Tuning a minibinder against a DUF6841 protein

The target is a DUF6841 domain-containing protein from Flavobacteriaceae.

Target sequence: MKKLILLLQFIIFLSCDSTSDLKVDNAIEQTFSNYVEYWSEGDFDKIVNEIYGVPFVLYAQEITMVMNTEKEVKDFLISAFETLDSNNYGYSIRNKWEHFKSDENLSIIEMNFTRYLKDSTIMGANQRSTSYILRKYNGNHKIIGMIPHTPISE

Starting binder, 94 residues: HHSSSSMASDDQFEAAIQKLLSYSPDADSSAAERLYERRRKRYGAGSAYQLAIALAEAKPEAKGDDSEELRELLRRLRRESRGSSSRDDVIARL

The predicted pose of the binder on its target:
């Protein structure tokens, strides 16, 4: 009862945009679906132009990589895809994902996925997990942070 | 495994993390707390600290609010999350 009353007061404060939460969820779902597709196709130009925002930060457990420009992101993706291709990477399949809305302009997506070699056998760990930070820019959601959780030694 | 770290300093550190995770005037703040604790249990504290760092750096309120306290928190989170992996190892698991 008290939580419902607080939600109603909060809704009144934001009354003009109650349907915008549903539109945000749909927009993020579309952006993230496109991201997984572009990654599997190796289309790093579309990732740079449509999916990632700058500054883009990779938060690995032992190292943080800050890329302040689209050129830096593109150079990183070229190198990453060269490494994946040299290891016979084929594609990724999303197993599941969860959306955790932090505030109006900030969302967290947690994705579980599996990598496959070109022969469709599993590449590395059976299931991989990564969290993504998305920020809204001019009505579009961009990934600005990536936190891979799958340990390297596995 | 216990170390000789200060108890008051450790308590302040954990409280600052929880404050960061719970601050969300527009959304359910418990979602970030649940994700943080799930990551801490499954992948260890370092992985969870990286999530907290990412949230702190992404929040516009943190940039304009108490930047000194936030800088102190970020500095300690980065210190506590560090290991010895190379950049090439990280790229291999992308």
């Amino acid at each position: 009862m008290k939580k419902l009353i607080l939600l109603l007061q909060f809704i009144i404060f934001l009354s003009c945009d109650s349907t915008s939460d549903l539109k945000v969820d749909n927009a993020i779902e579309q952006t993230f679906s496109n991201y997984v597709e572009y990654w599997s196709e190796g289309d790093f130009d579309k990732i740079v132009n449509e999916i990632y925002g700058v500054p883009f930060v990779l938060y690995a457990q032992e190292i943080t990589m800050v890329m302040n420009t689209e050129k830096e992101v593109k150079d990183f993706l070229i190198s990453a895809f060269e490494t994946l291709d040299s290891n016979n990477y084929g594609y990724s399949i999303r197993n599941k994902w969860e959306h955790f809305k932090s505030d109006e302009n900030l969302s967290i997506i947690e994705m579980n996925f599996t990598r496959y070699l070109k022969d469709s056998t599993i590449m590395g760990a059976n299931q991989r997990s990564t969290s993504y930070i998305l920020r809204k820019y001019n009505g579009n959601h961009k990934i600005i942070g990536m936190i891979p959780h799958t340990p390297i030694s596995e | 495994h216990h170390s000789s770290s200060s108890m008051a300093s450790d308590d302040q550190f954990e409280a600052a993390i929880q404050k960061l995770l719970s601050y969300s005037p527009d959304a359910d703040s418990s979602a970030a707390e649940r994700l943080y604790e799930r990551r801490r249990k499954r992948y260890g504290a370092g992985s969870a600290y990286q999530l907290a760092i990412a949230l702190a750096e992404a929040k516009p309120e943190a940039k304009g609010d108490d930047s000194e306290e936030l800088r102190e928190l970020l500095r300690r989170l980065r210190r506590e999350s560090r290991g010895s992996s190379s950049r090439d190892d990280v790229i291999a698991r992308l």

All structures and outcomes here are computed, and none were measured in an experiment.

1. The first design is P25E/A54L/A58R. The binder's Pro25 has no steady contact, Ala54 sits against the target's Tyr59, Ile133 and Ile147, and Ala58 meets target Leu106 and Arg135. Is it predicted to bind less well than the start? Yes, far less well. No reliable pose emerges, perhaps because the alanines of helix 3 lie too close to the target for larger replacements.

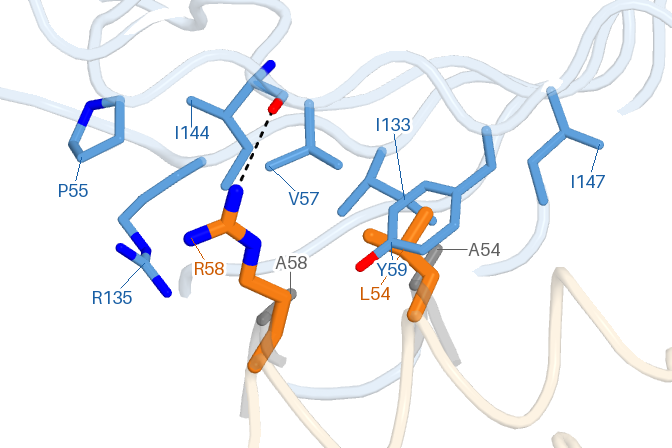
A54L and A58R near target Tyr59, Ile133, Arg135 and Ile147, with old side chains gray, new ones orange and target residues blue. Throughout, dashed lines are the polar contacts of just the one model drawn; the text follows the consensus of the predictions, so the two can differ.

2. D26V/A27V alters a binder loop, where Asp26 lies near the target's like-charged Glu104 and Ala27 rests on target residues 101 to 103. How does it rate for predicted binding? Beneficial, and it becomes the running best. Val26 reaches the target's Leu106 and Ile108, and Val27 its Phe100 and Ile108. Trading charge repulsion for hydrophobic contact probably helps.

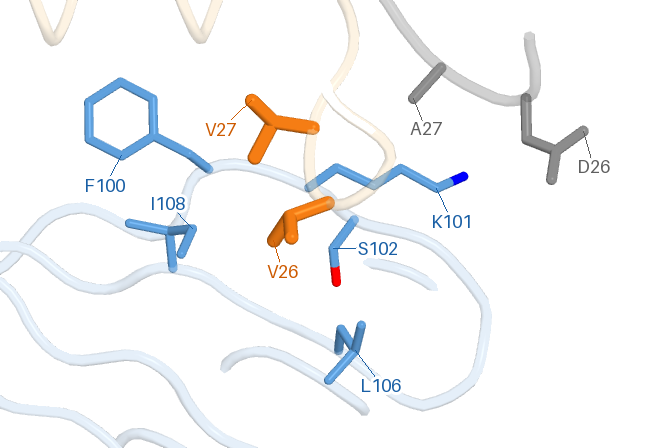
D26V and A27V by target Phe100, Leu106 and Ile108, with the old binder overlaid on the new pose.

3. In Y43I/A54E/E57L/R93K, the binder's Tyr43 starts against target Ser129, His149 and Pro151, Ala54 and Glu57 meet target Tyr59, and Arg93 pairs with target Glu62. Is predicted binding enhanced? No, it is greatly diminished, and the binder finds no convincing placement. Burying a charge at position 54 is one plausible cause among several.

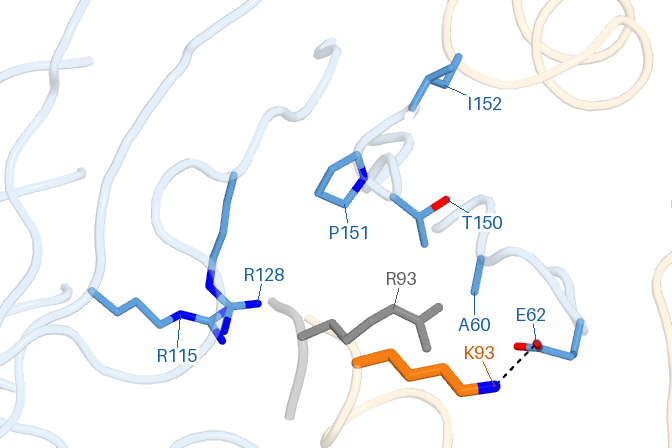
R93K near target Glu62, Thr150 and Ile152.

4. Next comes L35Y/Q50L/S81Y. The binder's Leu35 touches target Phe100 and Glu110, Gln50 hydrogen-bonds to target Ala60 and Thr64, and Ser81 grazes target Gln61. Should it bind less well than the running best? No, it is predicted to bind better, and all three changes stay. Tyr35 lies on the target's Phe100 and Ile108, Leu50 makes only light contact, and Tyr81 nothing steady. Binder Val27 also gains a backbone bond to target Ser102. That bond and the aromatic packing may outweigh the lost bonds.

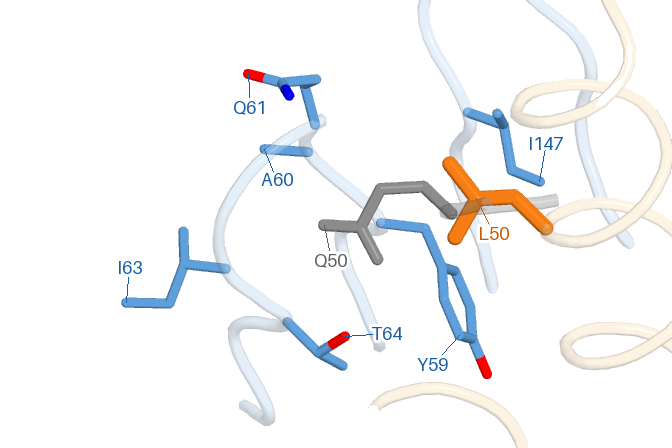
Q50L beside target Tyr59, Ala60 and Thr64.

5. Of the binder residues replaced in P25S/S29P/E61R/A62E, only Pro25 reaches the target, brushing Ser102 and Asp103. What is the expected effect on binding? A gain, so this design takes over. Ser25 bonds to the target's Ser102 through its backbone and also to Asp103, while the other three positions stay out of contact. Unlike proline, serine can donate hydrogen bonds, making it the likeliest contributor.

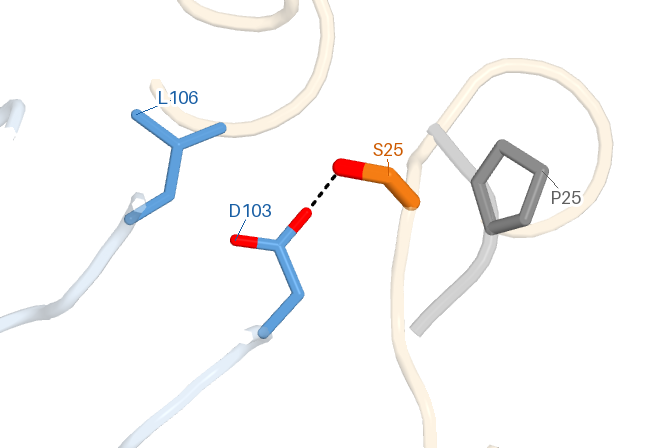
P25S near target Asp103 and Leu106.

6. R39Y/G46F/R71K replaces the binder's Arg39, salt-bridged to target Glu98 and Glu110, along with Gly46, which skims target Gln61, and Arg71, which has no lasting contact. Does modelled binding improve? No, it declines. Tyr39 hydrogen-bonds to the target's Ser131 and His149, and Phe46 leans on its Gln61. These seem a poor exchange for the salt bridges and for the bonds that binder Ser25 and Val27 lose.

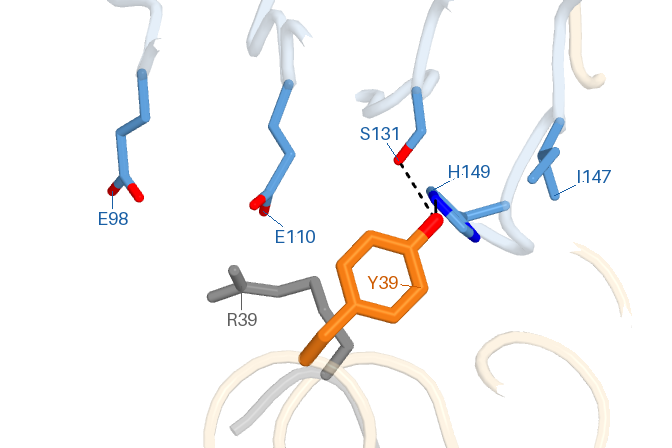
R39Y among target Glu98, Glu110, Ser131 and His149.

7. Now take S25G/A31N/S47N/L94K. The binder's Ser25 bonds to target Ser102 and Asp103, Ala31 grazes target Phe100, Ser47 bonds to target Gln61, and Leu94 lies on target Phe76 and Met146. Is weaker binding predicted? Yes, much weaker. The pose shifts, Gly25 and Lys94 let go, and Asn47 moves against the target's His149. Losing both serines' hydrogen bonds may be the main cost.

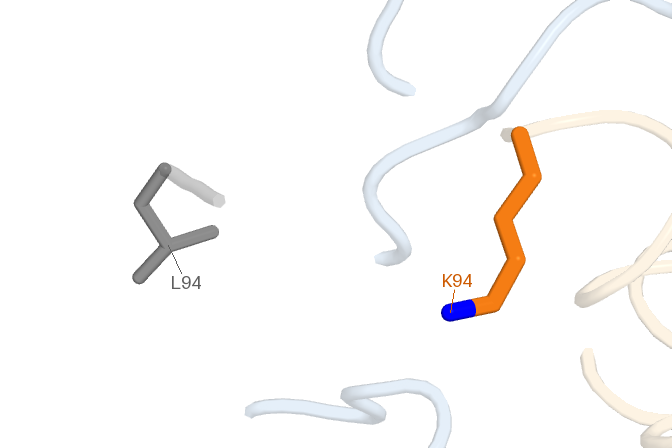
L94K, with the old binder overlaid on the new pose and no target residue close enough to draw.

8. In L50W/R87L, the binder's Leu50 starts against target Tyr59 and Gln61, and Arg87 just reaches target Met65. How does the pair rate for predicted binding? Very harmful. Trp50 keeps the same partners and Leu87 settles on Met65, but binder Ser25 and Ser47 lose their bonds to target Asp103 and Gln61. The bulky ring may nudge helix 3 out of place.

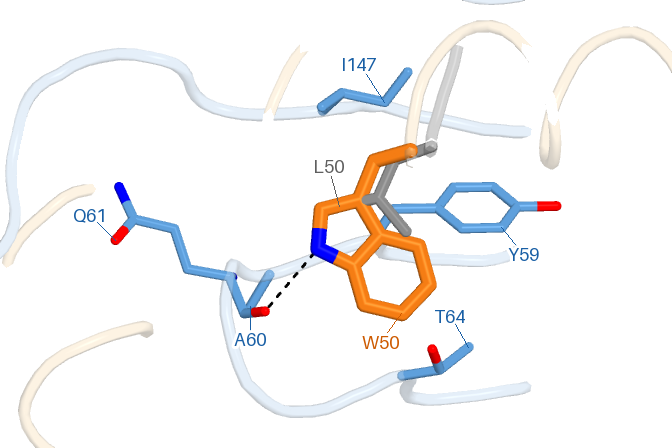
L50W beside target Tyr59 and Gln61.

9. R42F/A54F/E57Q alters the binder's Arg42, paired with target Glu110, Ala54, nestled among target Tyr59, Ile133 and Ile147, and Glu57, bonded to that Tyr59. Is binding expected to strengthen? No, it falls steeply, with no dependable pose. Every replacement of Ala54 has ended this way, suggesting a tight space, although other changes always came along.

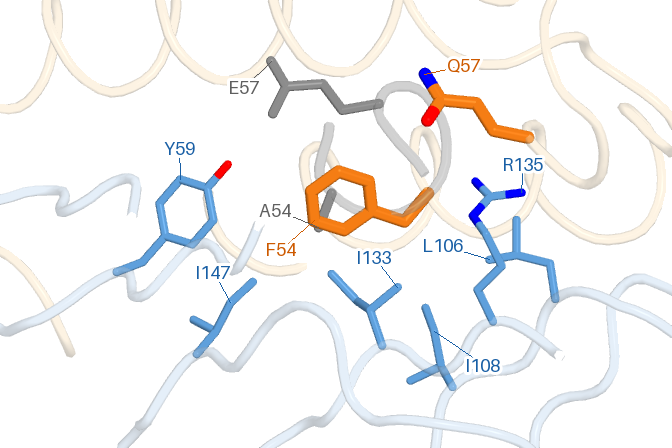
A54F and E57Q near target Tyr59, Ile133 and Ile147.

10. With S25V/S84K/R93A, the binder gives up Ser25, bonded to target Ser102 and Asp103, plus Ser84 and Arg93, which only graze the target. Does it bind less well in the prediction? Yes, less well. Val25 keeps the backbone bond but has no hydroxyl for Asp103, which may account for the drop. Lys84 and Ala93 remain marginal.

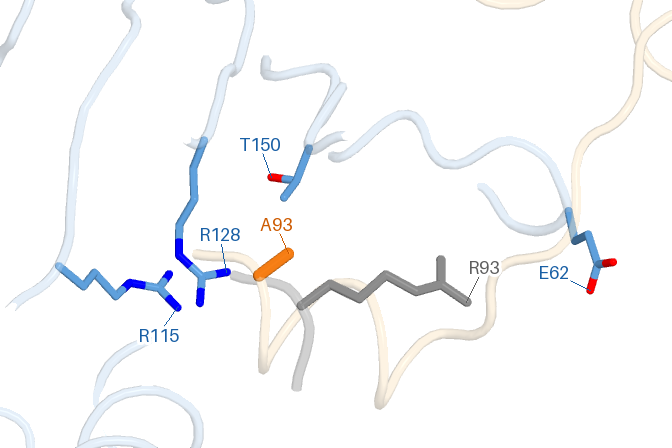
R93A near target Arg115 and Arg128.

11. A32M/R82K/G83E/R87E changes the binder's Ala32, which sits on target Phe100, and three helix 4 residues lightly touching target Gln61, Glu62 or Met65. What does this do to computed binding? It does serious harm. Met32 still meets Phe100, but the three helix 4 positions disengage, and binder Ser25 and Ser47 each lose a hydrogen bond. Crowding at position 32 could be responsible, as could new acids near the target's Glu62.

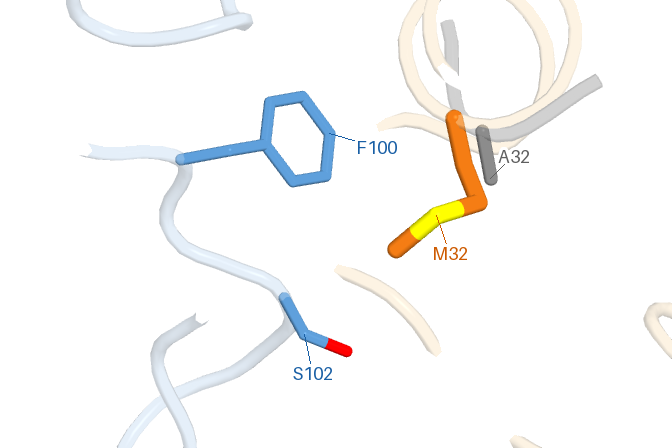
A32M beside target Phe100 and Ser102.

12. In D66G/V90R/L94Q, the binder's Asp66 has no steady partner, Val90 touches target Leu58, and Leu94 meets target Phe76, Met146 and Arg115. Is predicted binding enhanced? Yes, and this is the new running best. The pose shifts, none of the new residues holds the target, and binder Tyr81 gains a bond to the backbone of target Gln61. The contacts don't fully explain the gain, but the tail's hydrophobic grip appears dispensable.

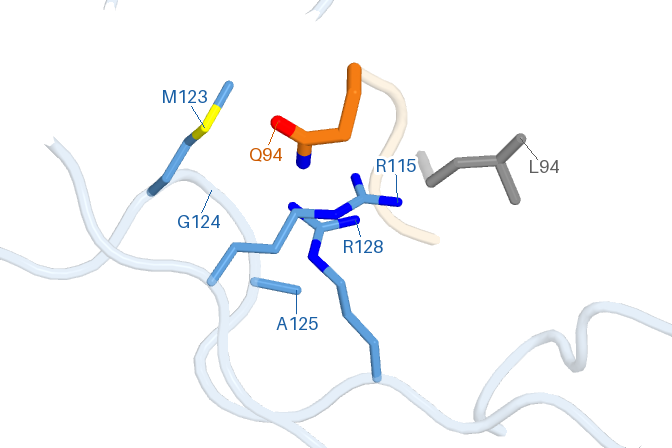
L94Q near target Arg115 and Arg128, with the old binder overlaid on the new pose.

13. F13L/A32F/R71E/I91E replaces the binder's Ala32, on target Phe100, Arg71, skimming target Thr64 and Val66, and the unengaged Phe13 and Ile91. Should binding be weaker than for the running best? Yes, it is predicted to be far weaker. Glu91 gains a salt bridge to target Arg128 and Phe32 stays on Phe100, but the pose moves and binder Ser25 loses its bonds. Extra bulk at position 32 is again a suspect.

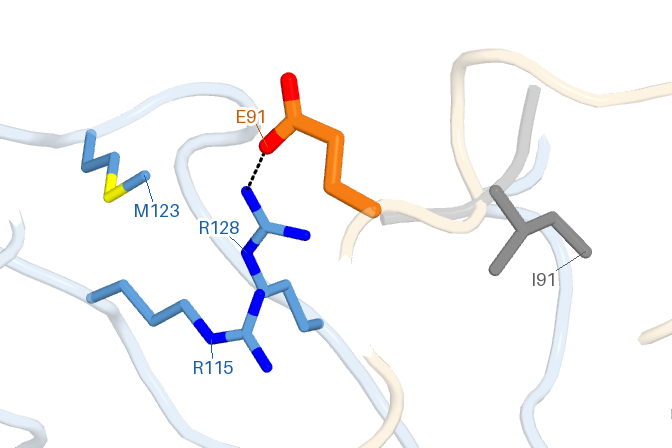
I91E near target Arg115 and Arg128, with the old binder overlaid on the new pose.

14. M7R/R39Y/K59M involves the binder's Met7, which has no steady contact, Arg39, paired with target Glu98 and Glu110, and Lys59, brushing target Leu106. How does it rate for modelled binding? Strongly detrimental. Tyr39 again bonds to the target's Ser131 and His149, while the pose shifts and binder Ser25 and Val27 lose their backbone bonds to target Ser102. The two glutamates seem to need a positive partner.

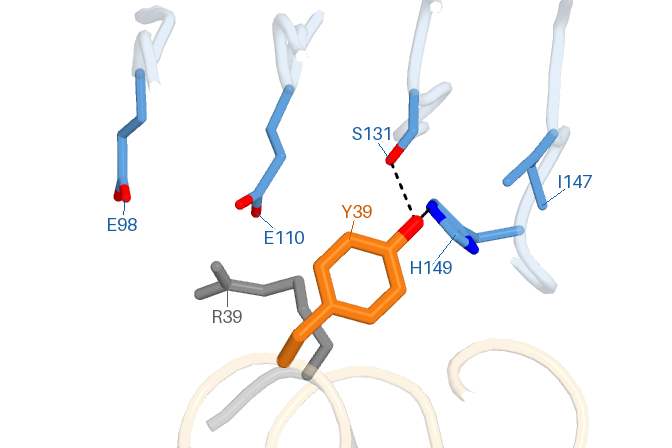
R39Y with target Glu98, Glu110, Ser131 and His149.

15. A32M/S85V changes just the binder's Ala32, on target Phe100, and Ser85, which has no stable contact. Does predicted binding rise? No, it drops sharply. Met32 extends to the target's Ser102 and Val85 grazes its Gln61. The pose shifts, breaking the binder's Ser25 backbone bond and the Arg39 bridge to target Glu98. This strengthens the case that position 32 needs to stay small.

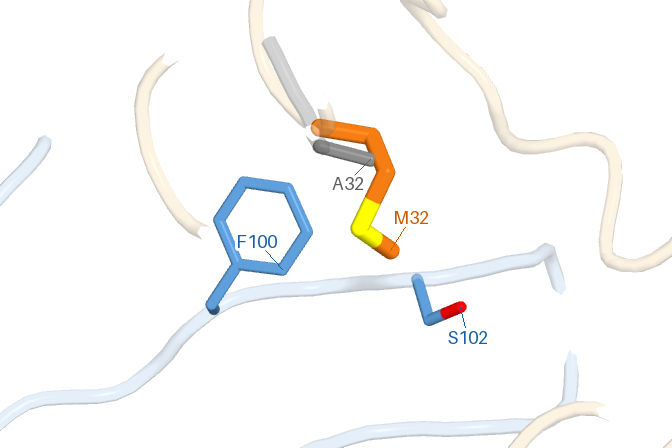
A32M next to target Phe100 and Ser102.

16. In L55V/P60K/Q94A, the binder's Leu55 starts on target Ser102 and Ile108, Pro60 brushes target Arg135, and Gln94 is free. Is it expected to bind less well? No, about equally well, so the running best stands. Val55 retains Ile108, and the other two make no steady contact. In the shifted pose, binder Ser25 and Val27 lose their bonds, but Ser24 picks up the target's Ser102 and Ser47 its His149, which may compensate.

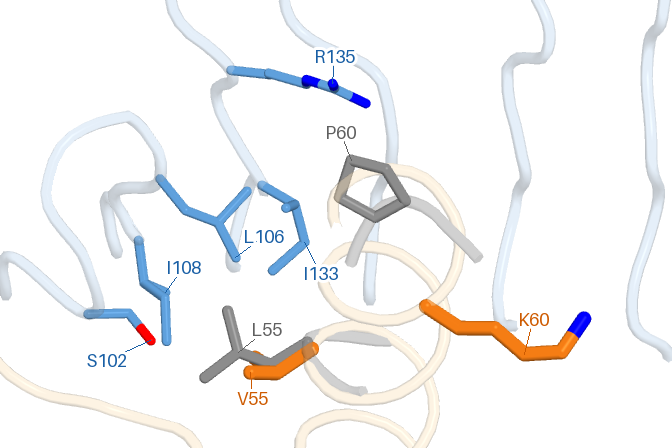
L55V and P60K near target Ser102, Ile108 and Arg135, with Leu106 also shown.

17. Y43L/L50M/L51M replaces the binder's Tyr43, hydrogen-bonded to target Glu110 and Ser129, Leu50, on target Tyr59 and Gln61, and Leu51, on target Ile147 and His149. What is the predicted effect on binding? A large loss, leaving no trustworthy pose. Leucine offers neither the ring nor the hydroxyl of Tyr43, though the flexible methionines may share the blame.

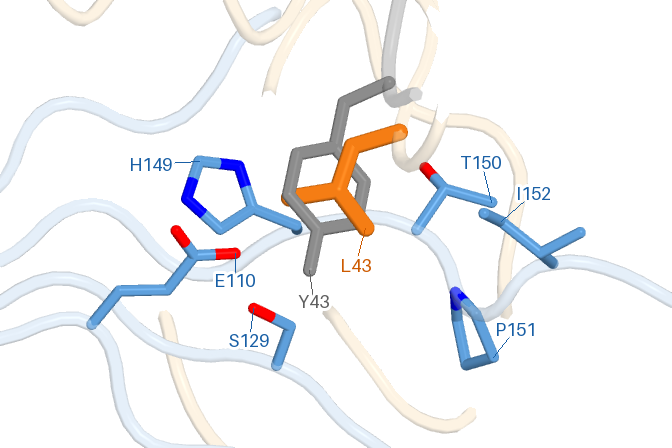
Y43L near target Glu110, Ser129 and His149.

18. Y35H/R39I/K41A alters the binder's Tyr35, on target Phe100 and Ile108, Arg39, bridging target Glu98 and Glu110, and the unengaged Lys41. Is computed binding enhanced? No, it is much diminished. His35 keeps the same neighbors, while Ile39 touches the target's Glu110 and His149 without pairing charges. Binder Arg38 takes up Glu98, apparently not enough to offset this and the disturbed bonds of Ser25 and Val27.

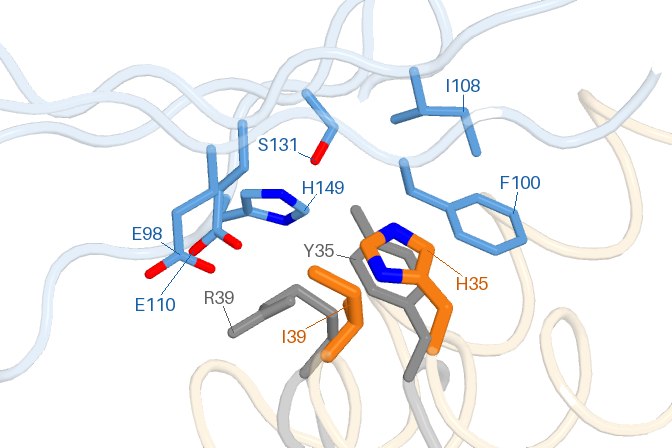
Y35H and R39I near target Glu98, Phe100, Ile108 and Glu110.

The best design overall is design 12, which accumulates the changes from designs 2, 4, 5 and 12. It has a confidently modelled interface and is predicted to bind far better than the start.

Final binder: HHSSSSMASDDQFEAAIQKLLSYSSVVDPSAAERYYERRRKRYGAGSAYLLAIALAEAKPREKGDGSEELRELLRRLRREYRGSSSRDDRIARQ

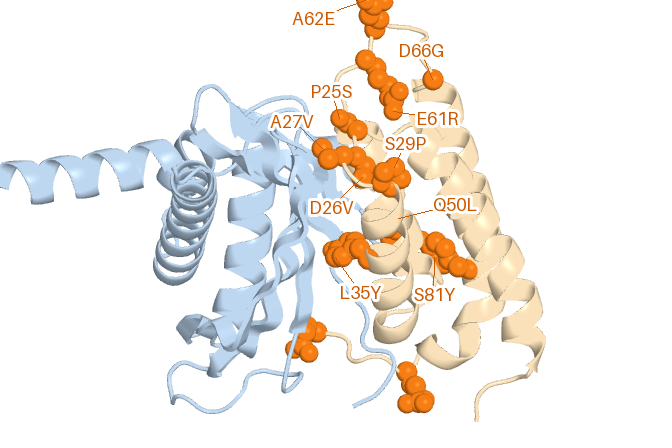
The whole final complex, with the target pale blue, the binder pale orange and side chains that differ from the start as orange spheres.

So what does this target want? Because changes came in groups, the preferences at single positions are inferences. In the binder's early loop, the predictions favor Ser25 and Val27, hydrogen-bonded around the target's Ser102 and Asp103, with valine in place of the acid at 26. On helix 2, they favor a small Ala32 and an aromatic Tyr35 over target Phe100, a positive Arg39 for target Glu98 and Glu110, and Tyr43 bonding to target Glu110 and Ser129.

On the binder's helix 3, they favor Ser47 for target Gln61, leucines at 50 and 51, and small alanines at 54 and 58. Ile53 and Glu57 flank the target's Tyr59, and either leucine or valine at 55 can cover its Ile108. On helix 4, Arg78, Tyr81 and Arg82 supply polar bonds to the target's loop from Ala60 to Ile63, while the binder's tail can be polar.

The predictions argue against enlarging binder positions 32 and 54, putting tryptophan at 50, removing the charge at 39, or making 43 aliphatic. New contacts were generally a poor trade when they came at the cost of the hydrogen bonds and salt bridges already in place.